# Varying a nanobody against a bacterial stress-response A/B barrel protein

Our target was a bacterial stress-response A/B barrel domain-containing protein.

Target sequence: MKNEIHKANDSVLRHVVLFKFKEGTSAIDVKKVEDAFSALPTKIPQILSYEWGLNNSPEGLEKGFTHCFFLTFKSEEDRAIYLPHPDHKAFGQVLTPFLEDVLVIDYWTK

Starting nanobody, numbered sequentially along the chain: EVQLVESGGGLVQPGGSLTLSCAASGFTVQSKSSAWYRQAPGKKRELVAGINLFDDETYMDSVKGRFTISRDNAKNSVYLQMNSLRAEDTAVYYCATATNAVGSDYDPDDYDLWGQGTLVTVSS

Computed backbone of the complex, before any changes:
């Protein structure tokens, strides 16, 4: 029996995803992506918490990324269930026609 | 050094099979858009199959049901399984990866890394 004391602190695994959409993508198509992403927490129980927002940073450092989707997982195992999940892949089919670039930051909270 | 190296090409009879491999070094293929293109003599380079950051697969119509693209993250490689080969499949096959972009529409200009190509000849 190895280290039965799991990480006892309140650390969680954040999965932060920023999207840059192709030039000329319509507001209707952007909203489809927003709604499809926001539907994932009801379909994928491993998503511990979820929020999203539009980038309103004033410093000119946004590099064209307009959207931030902020997910929390309890563990790396739960993230490993999320990434290949059929509903996540279905979301990818909605997203990829409109996506120019994506930035992903994953970290354990300190 | 960042590179893609193809292997597995060769001469095969019609109806035969080949597996093409594309080994990546200097970067990881996980969650990137990778594709196989081919170019026959005197023809334009064309998409054969692609796999995007979500592992969704795309195939040109003439290869659907015969070819399978796959990605093995542990071996840092992309594969093309080619079955039921036909003479019109004869071409140089290239592996490509979009290392800094999504590349979901499989426009070859979106792909910044290309292998050297491996020749497939289907001939009786």
């Amino acid at each position: 029996m190895k280290n039965e004391i799991h990480k006892a602190n309140d650390s969680v695994l954040r999965h932060v995803v920023l999207f840059k959409f192709k030039e000329g993508t319509s507001a209707i198509d952007v909203k489809k992506v927003e709604d499809a992403f926001s539907a994932l927490p009801t379909k994928i129980p491993q998503i511990l918490s979820y929020e999203w927002g539009l980038n309103n940073s004033p410093e000119g450092l946004e590099k064209g990324f307009t959207h931030c989707f902020f997910l929390t997982f309890k563990s790396e195992e739960d993230r490993a269930i999320y990434l290949p999940h059929p509903d996540h892949k279905a979301f990818g089919q909605v997203l990829t026609p409109f996506l120019e670039d994506v930035l992903v930051i994953d970290y354990w909270t300190k | 050094e960042v590179q893609l190296v193809e292997s597995g090409g060769g001469l095969v009879q019609p109806g035969g099979s080949l597996t093409l491999s594309c080994a990546a070094s200097g970067f990881t293929v996980q969650s990137k858009s990778s594709a196989w293109y081919r170019q026959a003599p005197g023809k334009k380079r064309e998409l054969v199959a692609g796999i995007n950051l979500f592992d969704d697969e795309t195939y040109m119509d003439s290869v659907k049901g015969r070819f399978t693209i796959s990605r093995d993250n542990a071996k840092n490689s992309v594969y093309l399984q080619m079955n039921s080969l036909r003479a019109e499949d004869t071409a140089v096959y290239y592996c490509a990866t979009a290392t800094n972009a999504v590349g979901s529409d499989y426009d070859p200009d979106d792909y910044d890394l290309w292998g050297q190509g491996t020749l497939v000849t289907v001939s009786s």

Every structure and binding effect here was computed, and none has been tested by experiment.

## Trial 1: Phe54→Tyr

We began in the binder's CDR2 loop with Phe54→Tyr, which was predicted to destabilize the complex. In the starting design, our baseline, the phenylalanine lay against a target helix at His88, Gly92, Leu95 and Thr96. Tyrosine added only a hydroxyl, yet the variant could not be placed reliably. Perhaps the loop, as it then sat, accommodated that group poorly.

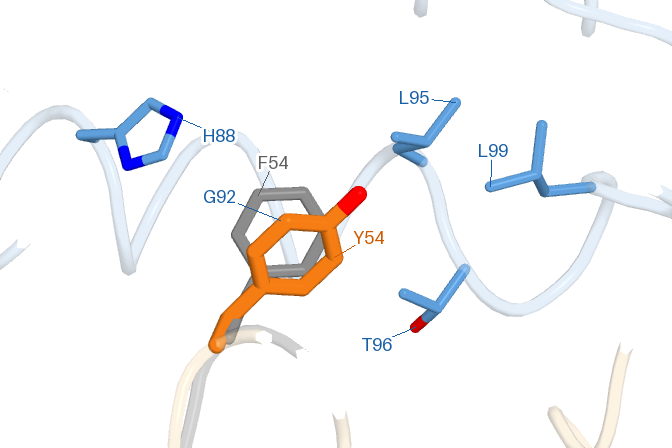
Phe54→Tyr, overlaid on the baseline pose, with the old side chain gray, the new one orange, and target His88, Gly92, Leu95 and Thr96 blue. In every panel, a dashed line is a polar contact in that particular model; the description keeps to bonds found in a majority of the models.

## Trial 2: Asp105→Glu

Over in CDR3, Asp105→Glu was predicted to destabilize the complex. The aspartate had formed a salt bridge with target Lys22, whereas the variant had no dependable binding pose. Glutamate keeps the charge and adds one carbon, so reach or loop geometry may have mattered.

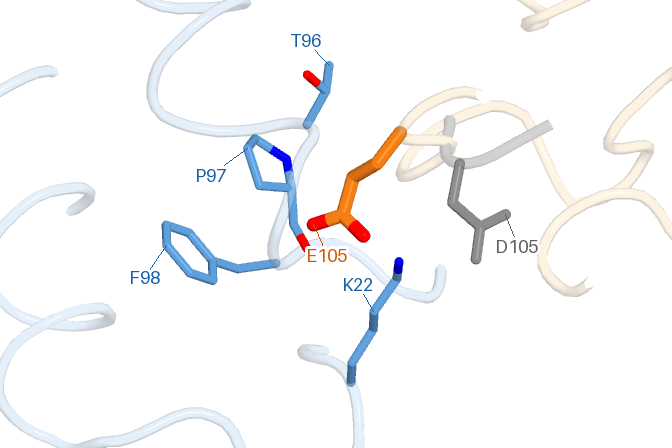
Asp105→Glu beside target Lys22, Thr96, Pro97 and Phe98.

## Trial 3: Asp55→Leu

With Asp55→Leu in CDR2, the prediction was a less stable complex. Asp55 had only grazed target Lys89, and with leucine the binder's placement became uncertain. So faint a contact hardly explained the loss.

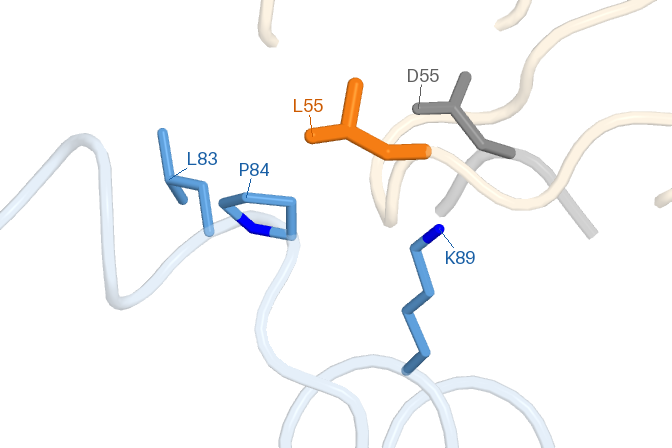
Asp55→Leu with target Leu83, Pro84 and Lys89.

## Trial 4: Leu53→His

Leu53→His, also in CDR2, was predicted to destabilize the complex severely. The leucine had made light contact with the target's Thr96 and Val102, and no convincing pose emerged for the variant. A flat, polar ring may have been a poor substitute for a hydrocarbon beside that valine.

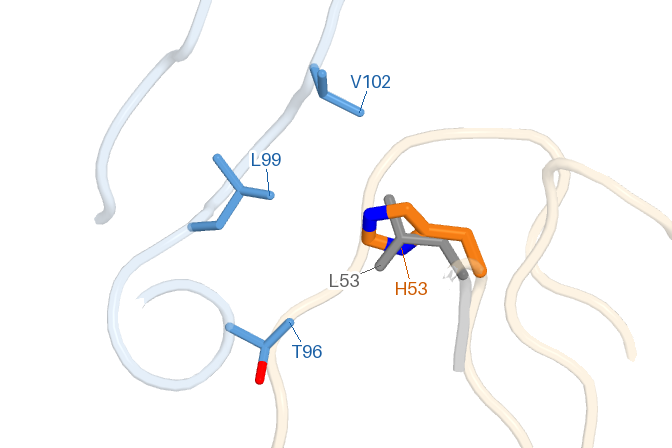
Leu53→His, overlaid on the baseline pose, near target Thr96, Leu99 and Val102.

## Trial 5: Leu53→Asp

At the same position, Leu53→Asp brought a large predicted destabilization. Again, light contacts with target Thr96 and Val102 gave way to an unresolved pose. Pulling a carboxylate out of water is costly, and the two polar replacements together suggested that this spot favored a hydrophobic side chain.

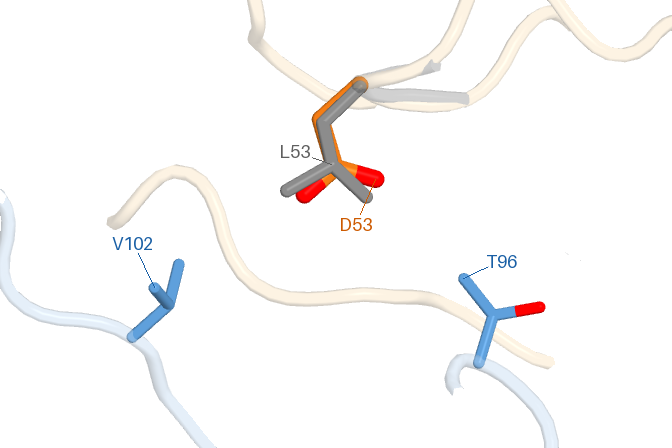
Leu53→Asp, overlaid on the baseline pose, near target Thr96 and Val102.

## Trial 6: Ser104→Asn + Asp105→Trp

The CDR3 pair Ser104→Asn + Asp105→Trp was predicted to destabilize the complex. Ser104 had rested on target Thr96 and hydrogen-bonded to its backbone, while Asp105 had paired with target Lys22. The variant's contacts could not be assigned with confidence. Both side chains grew and a charge vanished, so we could not blame either change alone.

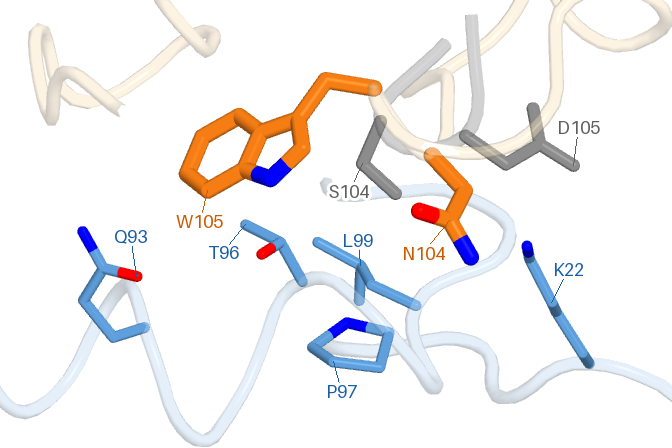
Ser104→Asn + Asp105→Trp with target Lys22, Gln93, Thr96, Pro97 and Leu99.

## Trial 7: Ala101→Pro

For Ala101→Pro in CDR3, the modeled complex was much less stable. Alanine had just brushed Glu100 and Asp101 on a target strand, and the variant lacked a trustworthy pose. Proline restricts the backbone and removes its amide hydrogen, so it may have distorted the loop.

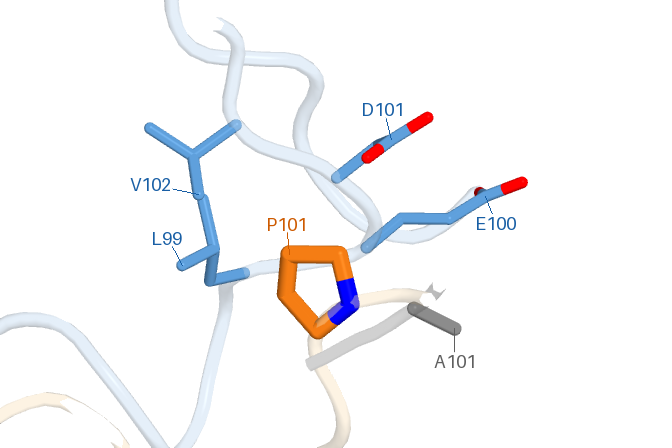
Ala101→Pro alongside target Leu99, Glu100, Asp101 and Val102.

## Trial 8: Phe54→His

Back in CDR2, Phe54→His was predicted to destabilize the complex strongly. Where phenylalanine had covered target His88, Gly92, Leu95 and Thr96, histidine gave no clear binding arrangement. Its smaller, more polar ring probably made a poorer cover for this stretch of helix.

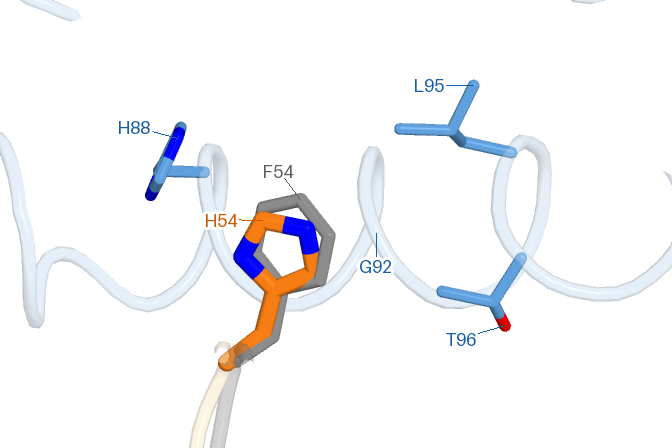
Phe54→His, overlaid on the baseline pose, with target His88, Gly92, Leu95 and Thr96.

## Trial 9: Asp56→Phe

Two residues along, Asp56→Phe lowered the predicted stability of the complex. The aspartate had skimmed target Lys89, Gly92 and Gln93, and the variant could not be positioned with any certainty. A large, rigid ring may have been too much to fit so near the helix.

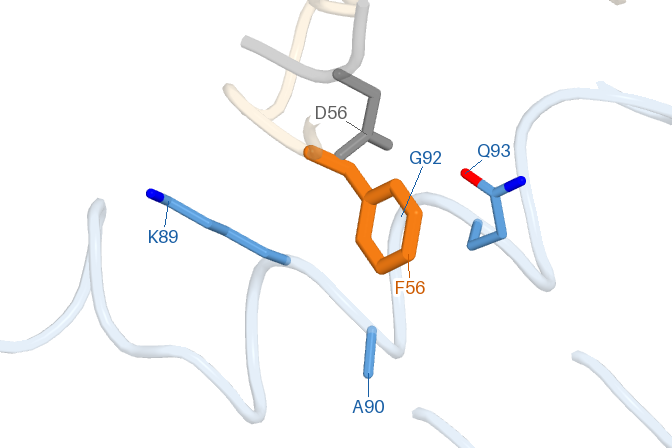
Asp56→Phe near target Lys89, Ala90, Gly92 and Gln93.

## Trial 10: Ser104→His

Ser104→His in CDR3 left the predicted stability essentially unchanged. Serine's packing and hydrogen bond at target Thr96 were replaced by hydrogen bonds to the backbone of target Leu99 and Glu100. That looked like an even trade, and the starting design remained the baseline.

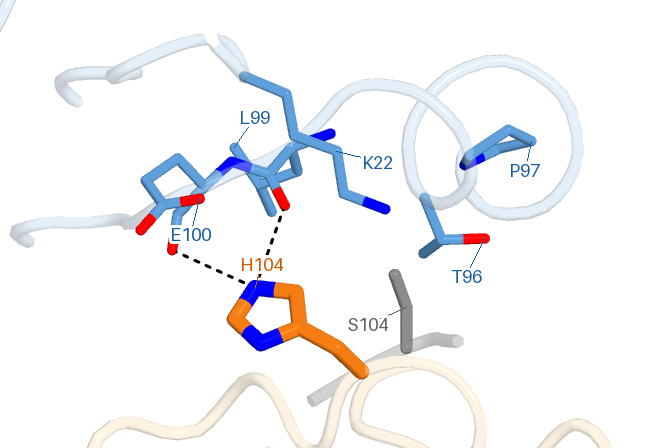
Ser104→His among target Lys22, Thr96, Pro97, Leu99 and Glu100.

## Trial 11: Asp56→Val

Asp56→Val in CDR2 was predicted to stabilize the complex, and it entered the baseline. Valine settled against target Gly92 and Gln93, which aspartate had scarcely reached, although binder Ser104 lost its contacts with target Thr96. Glycine leaves a shallow patch on a helix. A compact, uncharged side chain plausibly suited that patch better than either aspartate or the bulky phenylalanine.

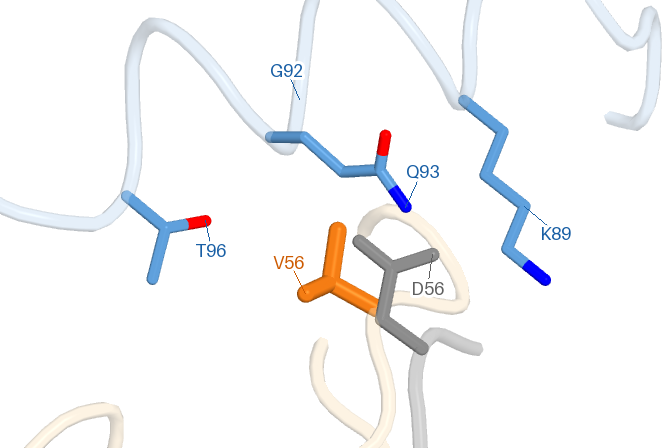
Asp56→Val with target Lys89, Gly92, Gln93 and Thr96.

## Trial 12: Asn52→Ser + Phe54→Gln

Together, Asn52→Ser + Phe54→Gln in CDR2 were predicted to destabilize the complex greatly. In the baseline, Asn52 hydrogen-bonded to target Thr96, and Phe54 lay across target His88, Phe91, Gly92 and Leu95. The variant yielded no reliable pose. Losing the ring was a reasonable suspect, given the histidine result, but neither change was tested alone.

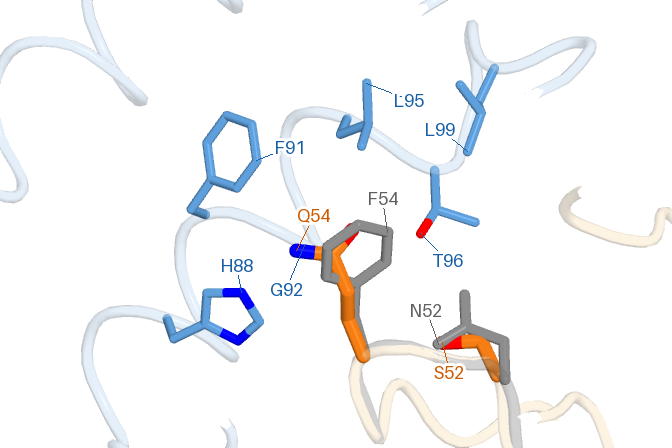
Asn52→Ser + Phe54→Gln, overlaid on the baseline pose, with target His88, Phe91, Gly92, Leu95 and Thr96.

## Trial 13: Asn52→Tyr + Ala98→Ser

Asn52→Tyr + Ala98→Ser made the modeled complex more stable, and both changes were carried forward. Tyrosine gave up asparagine's hydrogen bond to target Thr96 for a glancing touch. Position 98, in CDR3, had no persistent target contact before or after.

The gains appeared elsewhere. Binder Leu53 now packed against target Val102, and the backbone of binder Ser104 hydrogen-bonded to target Lys22 and to the backbone of target Thr96. The loops may have reseated, though we could not tell which change was responsible.

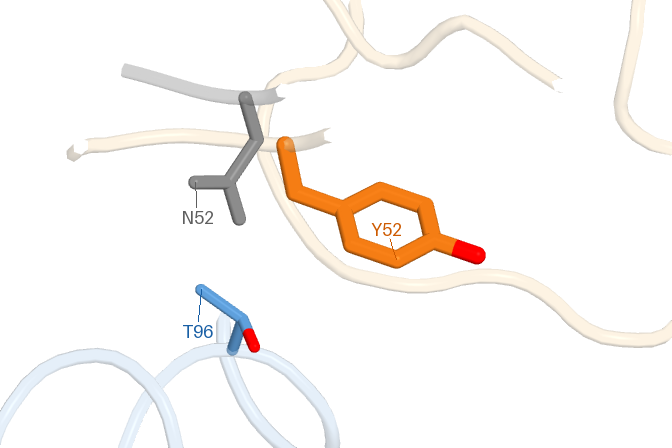
Asn52→Tyr beside target Thr96.

## Trial 14: Ser104→Pro

In CDR3, Ser104→Pro was predicted to destabilize the complex sharply. In this baseline, serine touched target Thr96 and made hydrogen bonds to its backbone and to target Lys22. Proline pressed against target Thr96 and Pro97 but kept none of those bonds. Unlike serine or histidine, it cannot donate a hydrogen bond, and packing apparently did not compensate.

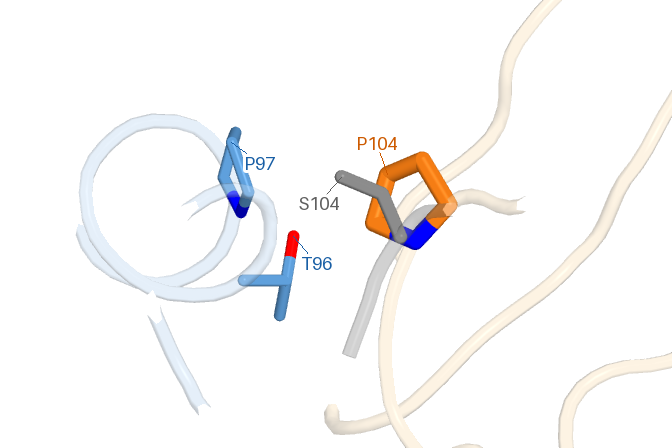
Ser104→Pro next to target Thr96 and Pro97.

## Trial 15: Asn100→Arg

Asn100→Arg, also in CDR3, was predicted to stabilize the complex and joined the baseline. The asparagine had made no lasting contact, whereas the longer arginine reached target Asp101 to form a salt bridge. It also came near the positive charge of target Lys20, but the attraction seemingly outweighed that repulsion.

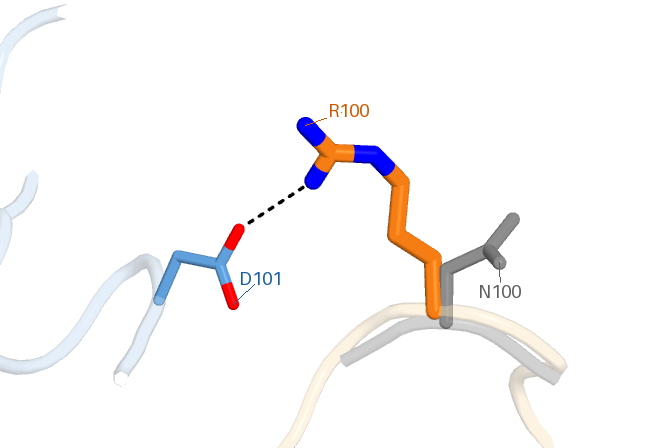
Asn100→Arg with target Asp101.

## Trial 16: Ser34→Met + Tyr52→Asn

The combination Ser34→Met + Tyr52→Asn reduced the predicted stability of the complex. Neither residue at position 34, in CDR1, engaged the target steadily. Asn52 recovered its hydrogen bond to target Thr96, which tyrosine had only brushed, and binder Phe54 gained packing against target Phe19 and Leu95.

However, the binder lost backbone hydrogen bonds from Asp55 to target Lys89 and from Ser104 to target Lys22 and Thr96. Those bonds may have been worth more than the new contacts.

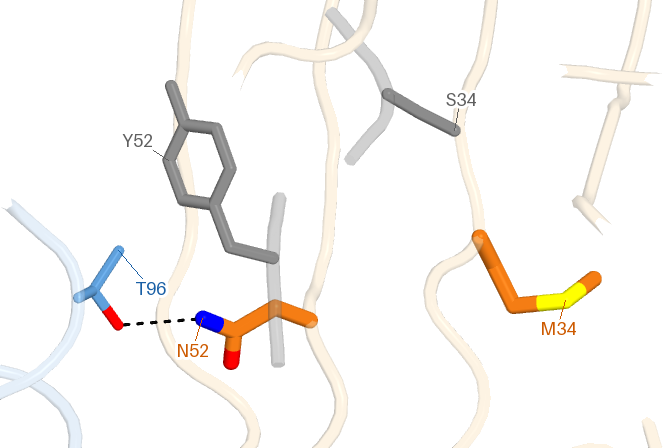
Ser34→Met + Tyr52→Asn, shown with target Thr96.

## Trial 17: Gln30→Arg + Tyr52→Asn

Gln30→Arg + Tyr52→Asn was predicted to destabilize the complex. Position 30, in CDR1, had no sustained target contact either way. Asn52 again bonded to target Thr96, and binder Phe54 picked up target Leu95 and Thr96. Meanwhile, binder Leu53 lost its packing against target Val102, binder Val56 came off target Thr96, and binder Ser104 lost its backbone bond to target Lys22.

Both returns to asparagine thus hinted that Tyr52 helped seat the loops, although each came with a second change.

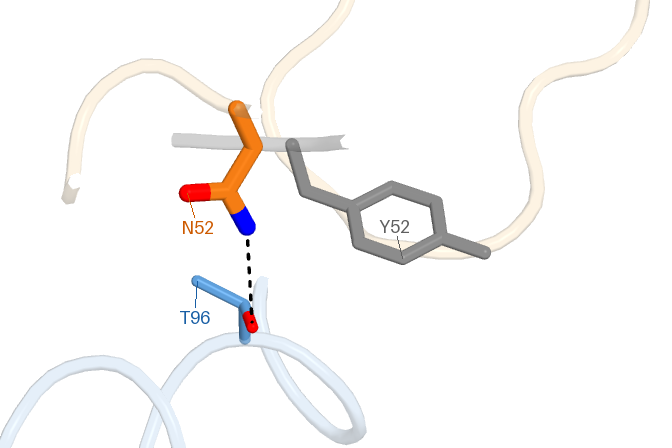
Tyr52→Asn beside target Thr96.

## Trial 18: Phe54→Tyr

Made on the current baseline, Phe54→Tyr was predicted to stabilize the complex, and it was kept. Phenylalanine had contacted target His88, Phe91 and Gly92. Tyrosine retained the first two, and binder Ser104 gained a hydrogen bond to the backbone of target Thr96.

This was the very change that had fared worse in trial 1. The intervening changes may have positioned the ring so that a hydroxyl could fit, though no hydrogen bond from that hydroxyl to the target appeared to explain the gain.

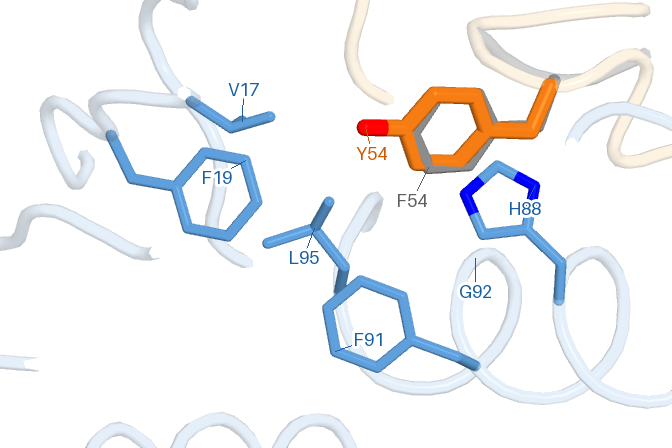
Phe54→Tyr among target Val17, Phe19, His88, Phe91, Gly92 and Leu95.

## The best design and what the target favored

The best design of the series carried Asn52→Tyr + Phe54→Tyr + Asp56→Val + Ala98→Ser + Asn100→Arg. Its complex was predicted to be far more stable than the starting one, and its interface was modeled with confidence.

Final sequence: EVQLVESGGGLVQPGGSLTLSCAASGFTVQSKSSAWYRQAPGKKRELVAGIYLYDVETYMDSVKGRFTISRDNAKNSVYLQMNSLRAEDTAVYYCATSTRAVGSDYDPDDYDLWGQGTLVTVSS

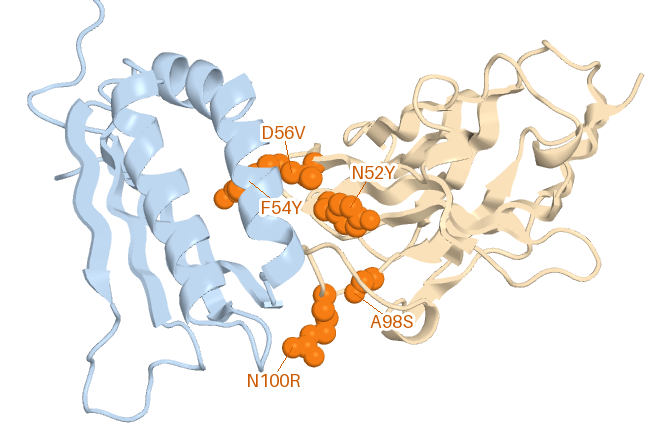
The whole final complex, with the target pale blue, the binder pale orange, and side chains that differ from the start as orange spheres.

So what did the predictions favor? In CDR2, they favored a hydrophobic Leu53 against target Val102 and a compact Val56 against target Gly92, Gln93 and Thr96. Position 54 did best with a six-membered aromatic ring, ultimately against target His88 and Phe91, with tyrosine preferred only in the later background. Binder Asp55 and Glu57 held target Lys89 through a backbone hydrogen bond and a salt bridge, respectively.

In CDR3, they favored hydrogen bonding at position 104, where serine engaged target Lys22 and Thr96. Around it, binder Val102, Asp105 and Tyr106 ended up against target Leu99, Pro97 and Lys22, respectively. Arginine was favored at binder position 100, although its salt bridge to target Asp101 was not among the final design's main contacts. The binder's Tyr52 and Ser98 were favored as a pair, apparently for indirect reasons.

In the backgrounds tried, the predictions argued against polar residues at binder position 53, histidine at 54, leucine at 55, a bulky ring at 56, glutamate at 105, and proline at 101 or 104. They favored a binder that laid well-fitted, largely nonpolar side chains along the target's helix and neighboring strand while preserving its backbone hydrogen bonds.